Student: The target is a PadR family transcriptional regulator from Intestinibaculum porci: MRTLKFAVLGILSLKPMNEEEIGQTISQDIGCFWSTKHIQVIPEINRLTKEGLITKNPDGYNITHKGSAELDQWLVKDQALDNTAKDIFSLRMYFSHRMDDERICELLQSQKIQHEAKQKFLQVILRQKYKSGHPSHEERGYYLLLKGSIEREDFYVNWLNECLDYIQEESKGQD

The starting nanobody, numbered sequentially, is: EVQLVESGGGLVQAGGSLRLSCVASGITVSESGMAWYRQPPGNERDWVATIGPDFIDYADSVKGRFTVSRDNAKNTLYLQMNSLEPEDTATYYCWDQNYNIWGQGTLVTVSS

Here is the predicted structure of the unmutated complex.
């Protein structure tokens, strides 16, 4: 399933955009919730044009009626619960008994710093984009995802602090 | 290879100014959400400022004294620090949202 196809169709359903604007919207807005590493927007735009799902006009690319219909059909499909991607950190933590306590704490601190940075970035976006607390109807999905992502990062930071506390208490108990 | 390299740190007297640079490679600074952080000696890393596509936001402790800017031609993020205080002593890091990566840091020491 070409998920990037539907990201591009969804973006263009809002307004016409050129290639640069499409890429910016994906990397800056959608990138908060969907991994955009290794995404190749230009080839997808070319495929969608050939399929008649978008057209190139003087004001940029526009979604066609066919493109809009395919987007609407995709939006209403059932979605099974998706398993999280494999996580190297979790695998390393599972085998952490093979590591010194100092090394485990370094691993945990490194993860914590990364989650803290992501949480702060999302909080700044929320504050800057939604000062009044009132997203438009068009923006409600982005707003709810942003709030949910902040809560998820908060959970990880709190959990990593608990892991650090556990290791420190275990070290005291070895005496 | 995605990389961030900070520079411009050093020793400065209280009340002085410094400008830090973060040169990016493998990413485009104008397209990225980026931030400055600092880690005071013996303390945790603190948020300083964030720059997004159409906004800049600062920690309360640095508002009015610090300014973030970009130079897209040089692919560089800057932190202009004015009216420096001893409490600003820290290693300063830049961070990129898309790759969740940090630079190596640059040390700023503010003497009284």
């Amino acid at each position: 399933m070409r998920t990037l196809k539907f990201a591009v169709l969804g973006i263009l359903s809002l307004k016409p955009m050129n290639e640069e604007e499409i890429g910016q919207t994906i990397s800056q807005d959608i990138g908060c919730f969907w991994s955009t590493k290794h995404i190749q927007v230009i080839p997808e735009i070319n495929r969608l044009t050939k399929e008649g799902l978008i057209t190139k006009n003087p004001d940029g690319y526009n979604i066609t009626h066919k493109g809009s219909a395919e987007l609407d059909q995709w939006l209403v499909k059932d979605q099974a619960l998706d398993n999280t991607a494999k996580d190297i950190f979790s695998l390393r933590m599972y085998f952490s008994h093979r590591m010194d306590d100092e090394r485990i704490c370094e691993l945990l601190q490194s993860q914590k710093i990364q989650h803290e940075a992501k949480q702060k970035f999302l909080q700044v976006i929320l504050r800057q984009k939604y000062k009044s607390g009132h997203p438009s109807h068009e923006e409600r999905g982005y707003y709810l995802l942003l709030k949910g992502s902040i809560e998820r990062e908060d959970f990880y930071v709190n959990w990593l602090n608990e892991c650090l506390d556990y290791i420190q208490e275990e070290s005291k108990g070895q005496d | 290879e995605v990389q961030l390299v900070e520079s411009g740190g050093g020793l400065v007297q209280a009340g002085g100014s410094l400008r830090l640079s973060c040169v990016a490679s493998g990413i485009t600074v104008s397209e990225s959400g980026m931030a400055w952080y600092r880690q005071p000696p013996g303390n945790e890393r603190d948020w300083v400022a964030t720059i997004g596509p159409d906004f800049i936001d600062y920690a309360d402790s640095v508002k009015g004294r610090f300014t973030v800017s970009r130079d897209n031609a040089k692919n560089t993020l800057y932190l202009q620090m004015n009216s420096l205080e001893p409490e600003d002593t820290a290693t300063y890091y830049c961070w990129d949202q898309n790759y969740n990566i940090w630079g190596q840091g640059t040390l700023v020491t503010v003497s009284s």

Tutor: All structures here are modeled, so every effect on binding is a prediction rather than a measurement.

Student: What does F55L/D57T/Q97H do to the nanobody?

Tutor: Predicted affinity falls. In CDR2, leucine 55 trades phenylalanine's contacts with target V124 and Q128 for I125. Threonine 57 keeps a hydrogen bond to Q128 but, being uncharged, loses the salt bridge to R127, a plausible cost. In CDR3, histidine 97 meets target F121 as glutamine did.

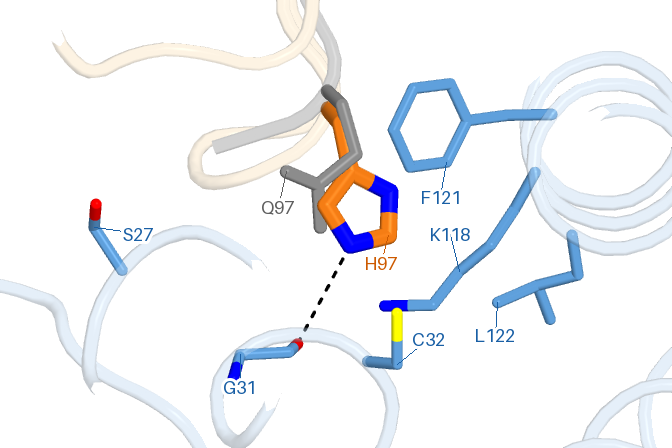
Q97H near target C32, K118 and F121, with the old side chain gray, the new one orange and target residues blue. These views use one predicted model apiece and draw its polar contacts as dashes; a bond that most other predictions lack is treated as absent in the text.

Student: And E31Q/T50R/P53L, again from the start?

Tutor: Computed binding goes down sharply, with no reliable placement for the nanobody. Originally, E31 and P53 meet target Q28, while T50 rests against F121 and V124. A long, charged arginine may not suit that hydrophobic spot, though any of the three could be responsible.

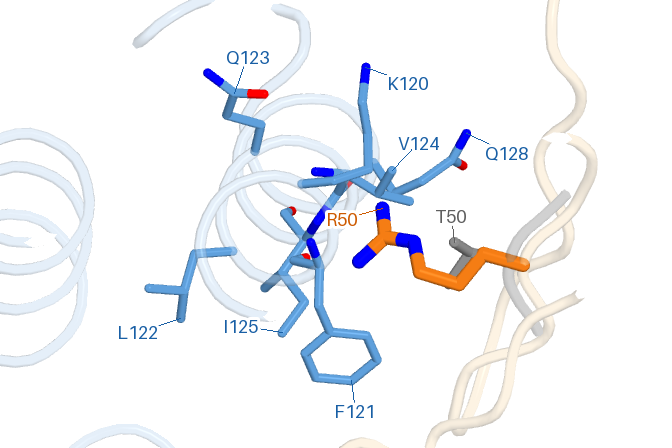
T50R overlaid on the earlier pose, near target F121 and V124.

Student: What about E31T/G33W/M34W in CDR1?

Tutor: Predicted affinity barely moves. Tryptophan 33 reaches target F121 and I125, but binder T50 loses F121 and position 31 loses its backbone hydrogen bond to Q28. W34 makes no lasting contact. Gains and losses may cancel, and the start remains the running best.

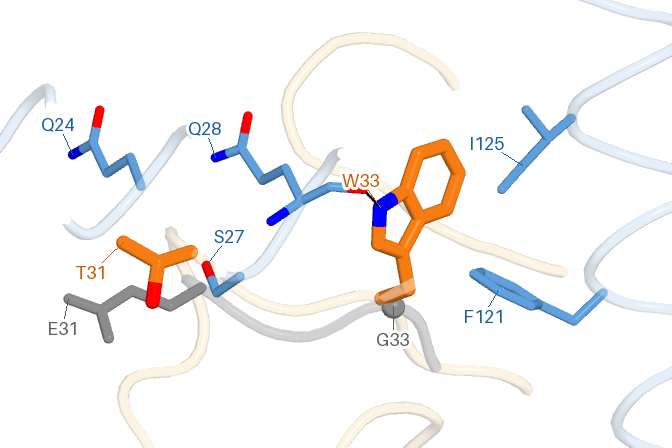
G33W/E31T with target Q28, F121 and I125.

Student: How does I56Y/W95V/Q97M fare?

Tutor: Computed binding stays about level. Shrinking W95 in CDR3 gives up target A117, K118 and F121, but flexible methionine 97 covers A117 and F121, and binder F55 also reaches F121, perhaps compensating. Position 56 still only grazes Q128.

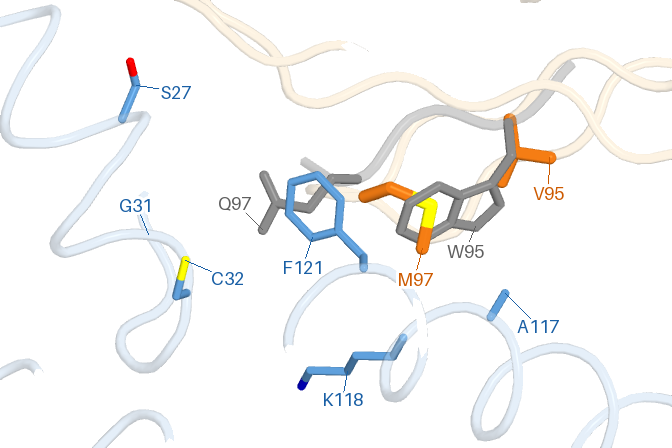
Q97M/W95V with target A117, K118 and F121.

Student: And M34Y/F55Q/W95Q?

Tutor: That is a large predicted loss, with no dependable model of the complex. Binder F55 and W95 both lie against the target helix spanning A117 to Q128. Replacing both rings with polar amides probably removes too much hydrophobic contact, although M34Y may contribute.

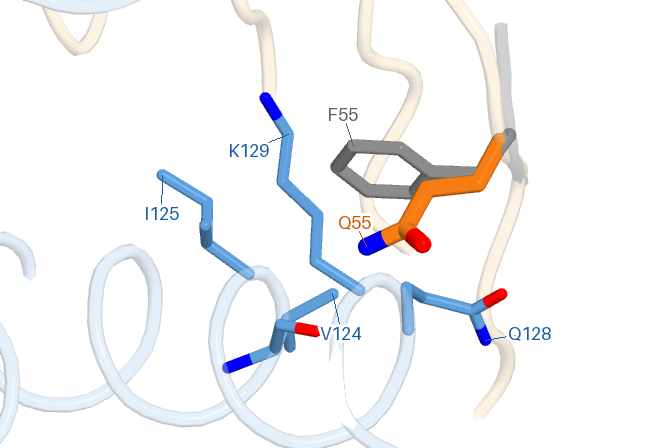
F55Q overlaid on the earlier pose, near target V124 and Q128.

Student: What happens with S30A/G33E/D57E?

Tutor: This variant is predicted to bind far more weakly, and its position on the target is uncertain. G33E may put a charge beside hydrophobic target F121, whereas D57E preserves the charge facing R127 and S30 has no regular contact to lose. The cause remains unresolved.

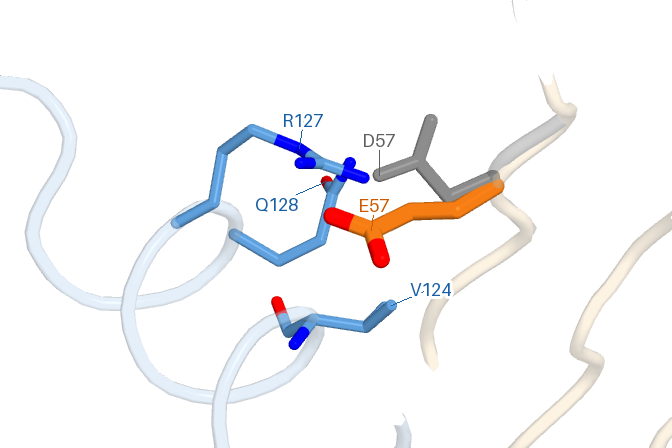
D57E overlaid on the earlier pose, near target R127 and Q128.

Student: What about G52N/Q97Y/N98Q?

Tutor: Predicted affinity rises, making this the running best. Glutamine 97 met only target F121; tyrosine lies against K118, F121 and L122 and hydrogen-bonds to the C32 backbone. A ring with a polar tip seems suited to bridging these two helices. The longer Q98 hydrogen-bonds to target T36, N52 brushes F121 and I125, and binder D54 gains a salt bridge to K129.

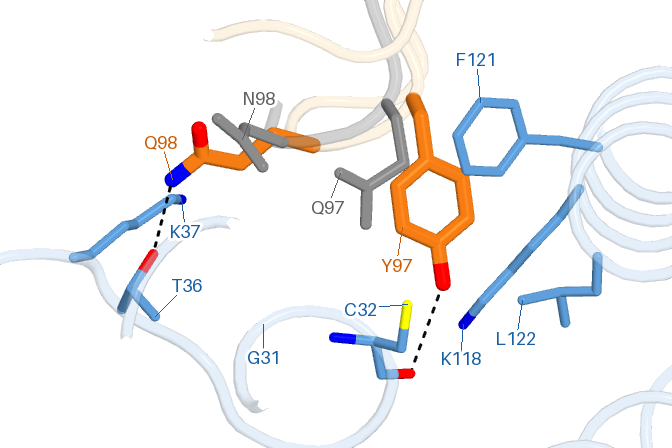
Q97Y/N98Q with target C32, T36, K118, F121 and L122.

Student: From there, what does T28D/E31L/F55I do?

Tutor: It is predicted to boost binding and becomes the running best. Leucine 31 rests against target Q24, where glutamate only skimmed Q28. Branched isoleucine 55 keeps I125 and Q128 and exchanges V124 for K129. Binder N52 now contacts F121 and Q28, hydrogen-bonding to the latter's backbone. This closer fit may outweigh losing the D54 salt bridge. Binder D28, like the threonine before it, makes no stable contact.

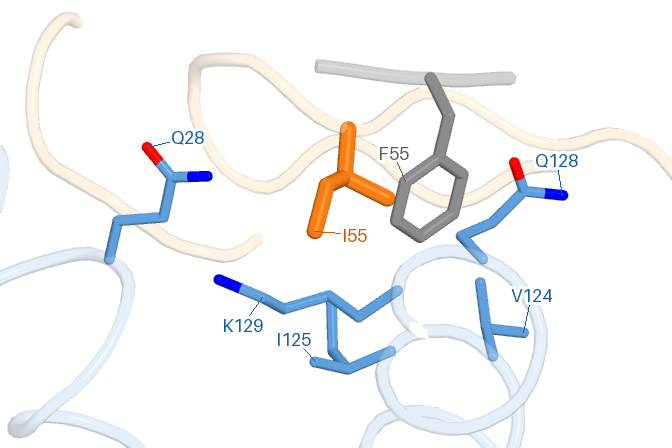
F55I with target V124, I125, Q128 and K129.

Student: And L31Y/N52A/P53S?

Tutor: Predicted affinity is essentially unchanged, so the running best stands. Tyrosine 31 meets target Q24 as leucine did. Alanine 52 keeps only F121, but serine 53 adds hydrogen bonds to Q28, possibly replacing the one asparagine supplied.

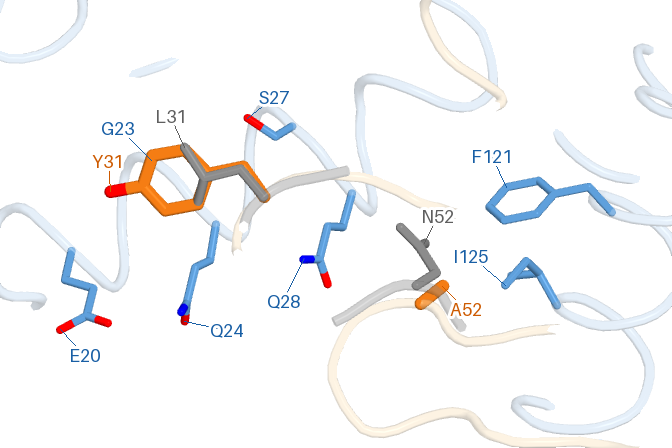
N52A/L31Y with target Q24, Q28 and F121.

Student: How about I55T/Y97F/Y99E?

Tutor: Computed binding goes down. Phenylalanine 97 keeps tyrosine's packing but lacks the hydroxyl that bonds to target C32, and threonine 55 no longer reaches K129. Binder N52 and Q98 also lose hydrogen bonds to the target backbone. Glutamate 99 gains a salt bridge to K37, apparently too little to compensate.

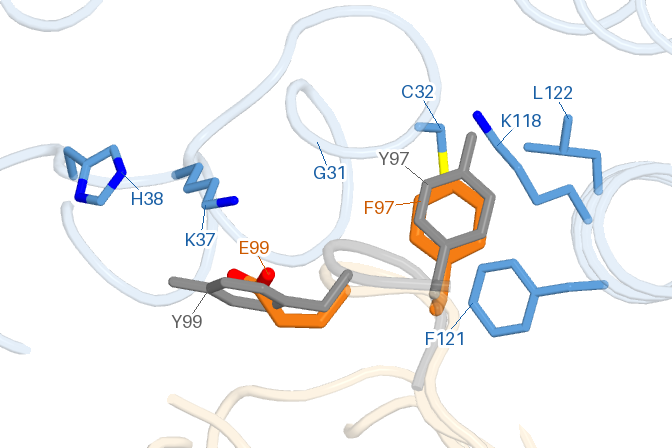
Y97F/Y99E with target C32, K37 and F121.

Student: What does P53Q/D57W/Q98Y give?

Tutor: A predicted loss. Tryptophan 57 covers target V124 and Q128 but sacrifices the R127 salt bridge and Q128 hydrogen bond. Tyrosine 98 hydrogen-bonds to the backbone of target S27 and Q28 instead of G31 and T36, and glutamine 53 bonds to Q28. These new contacts seem not to repay the old.

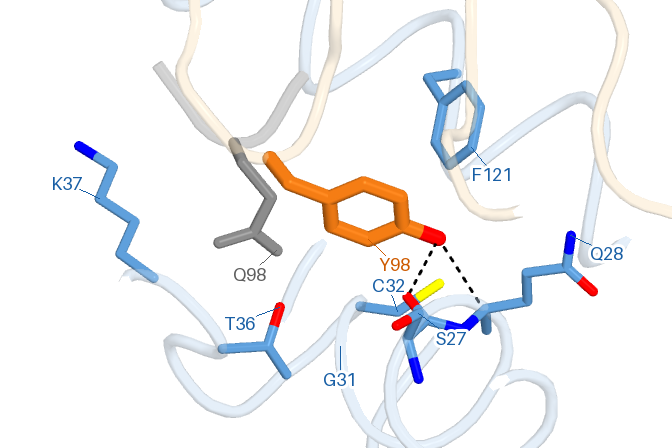
Q98Y with target S27, Q28, G31 and T36.

Student: And N52S/I56L/W95L?

Tutor: The variant is predicted to bind more weakly. Serine 52 loses target Q28, F121 and I125, and leucine 95 only skims A117. Binder Y97 gains A117 but loses C32 and K118, suggesting that its larger neighbors help position it. A new backbone hydrogen bond from L56 to target Q128 does not appear to offset this.

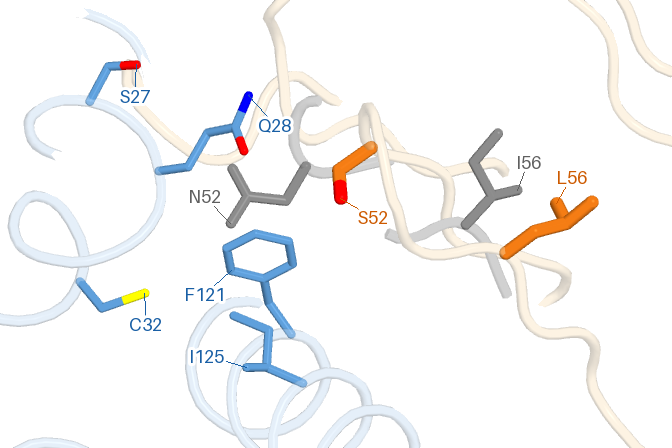
N52S/I56L with target Q28, F121 and I125.

Student: What about N52F/I55T/D57K?

Tutor: Predicted affinity falls. Phenylalanine 52 touches the same target residues as asparagine but cannot make its hydrogen bond to Q28. Threonine 55 retains only Q128. Lysine 57 keeps neither polar interaction of the aspartate and brings a positive charge near target R127, which is probably unfavorable.

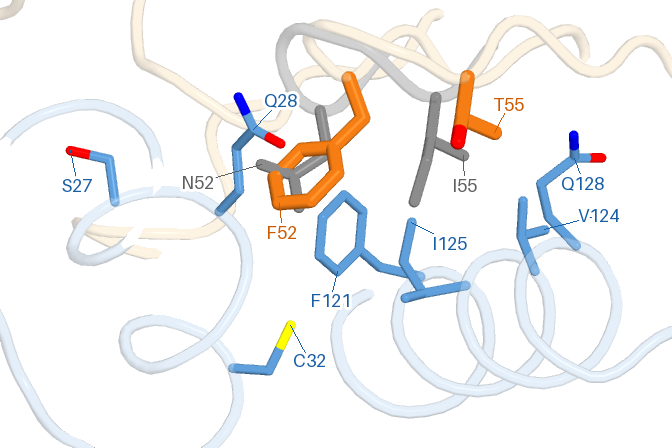
N52F/I55T with target Q28, F121, I125 and Q128.

Student: And I55T/D57P/N100F?

Tutor: This is predicted to diminish binding greatly. Proline 57 contacts target V124 and Q128, but the R127 salt bridge is gone, and its rigid ring may distort the backbone. Threonine 55 swaps its packing for a hydrogen bond to Q128, while binder N52 loses Q28 and F121. New hydrogen bonds, including one from the F100 backbone to target Q114, seem insufficient.

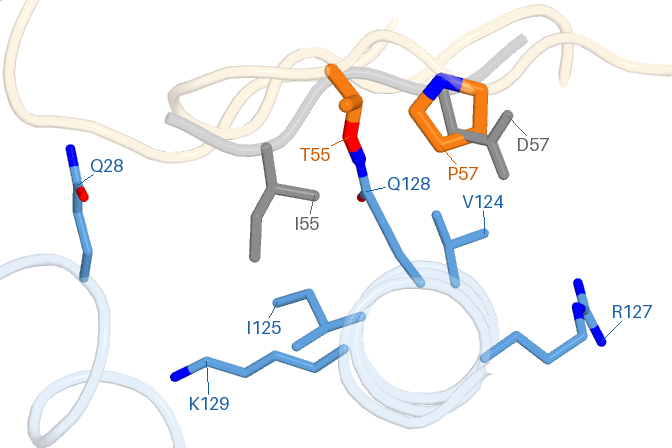
D57P/I55T with target V124, I125, R127 and Q128.

Student: What does P53G/D57E/N100S do?

Tutor: Computed binding goes up, giving a new running best. Glutamate 57 keeps the salt bridge to target R127 and hydrogen bond to Q128, and its longer chain reaches V124. Its earlier appearance in a large predicted loss therefore probably reflects the accompanying substitutions or background. Serine 100 trades packing for a backbone hydrogen bond to target Q114. Glycine 53 still only grazes Q28, but its flexibility might help binder S30 form a new backbone hydrogen bond there. No single substitution can take the credit.

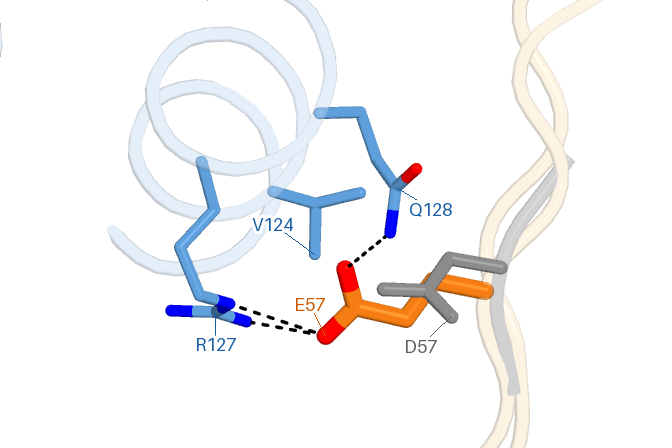
D57E with target V124, R127 and Q128.

Student: Which design is best overall?

Tutor: That last variant, with a confidently modeled interface and predicted binding far tighter than the start's. It carries T28D/E31L/G52N/P53G/F55I/D57E/Q97Y/N98Q/N100S: EVQLVESGGGLVQAGGSLRLSCVASGIDVSLSGMAWYRQPPGNERDWVATINGDIIEYADSVKGRFTVSRDNAKNTLYLQMNSLEPEDTATYYCWDYQYSIWGQGTLVTVSS

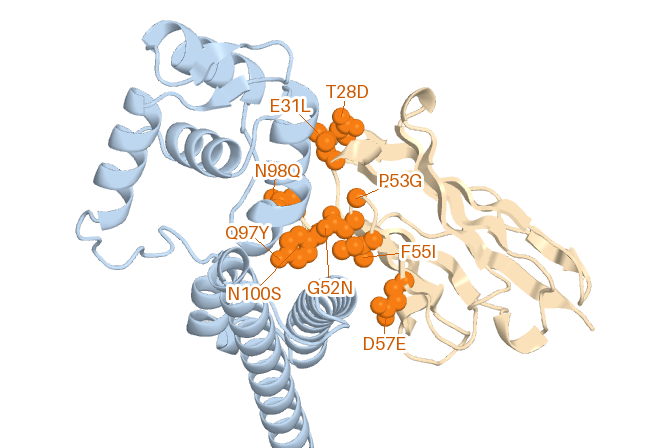
The final complex, target pale blue and binder pale orange, with changed side chains as orange spheres.

Student: So what does this target want from a binder?

Tutor: The predictions favor covering the helix around target A117, F121, V124 and I125 with binder T50, I55 and W95, supported by framework Y37, W47 and W102. Around that patch, they favor an acid at binder 57 for target R127, tyrosine at 97 to join packing with a bond to C32, and amides at 52 and 98 to reach the backbone near Q28 and T36. Leucine or tyrosine at 31 suits target Q24, and 53 and 100 can be small.

They disfavor variants that remove the acid at 57, put polar residues at 55, shrink 95 without compensation, or introduce charge beside target F121. Since substitutions always come in groups, each of these preferences is an inference.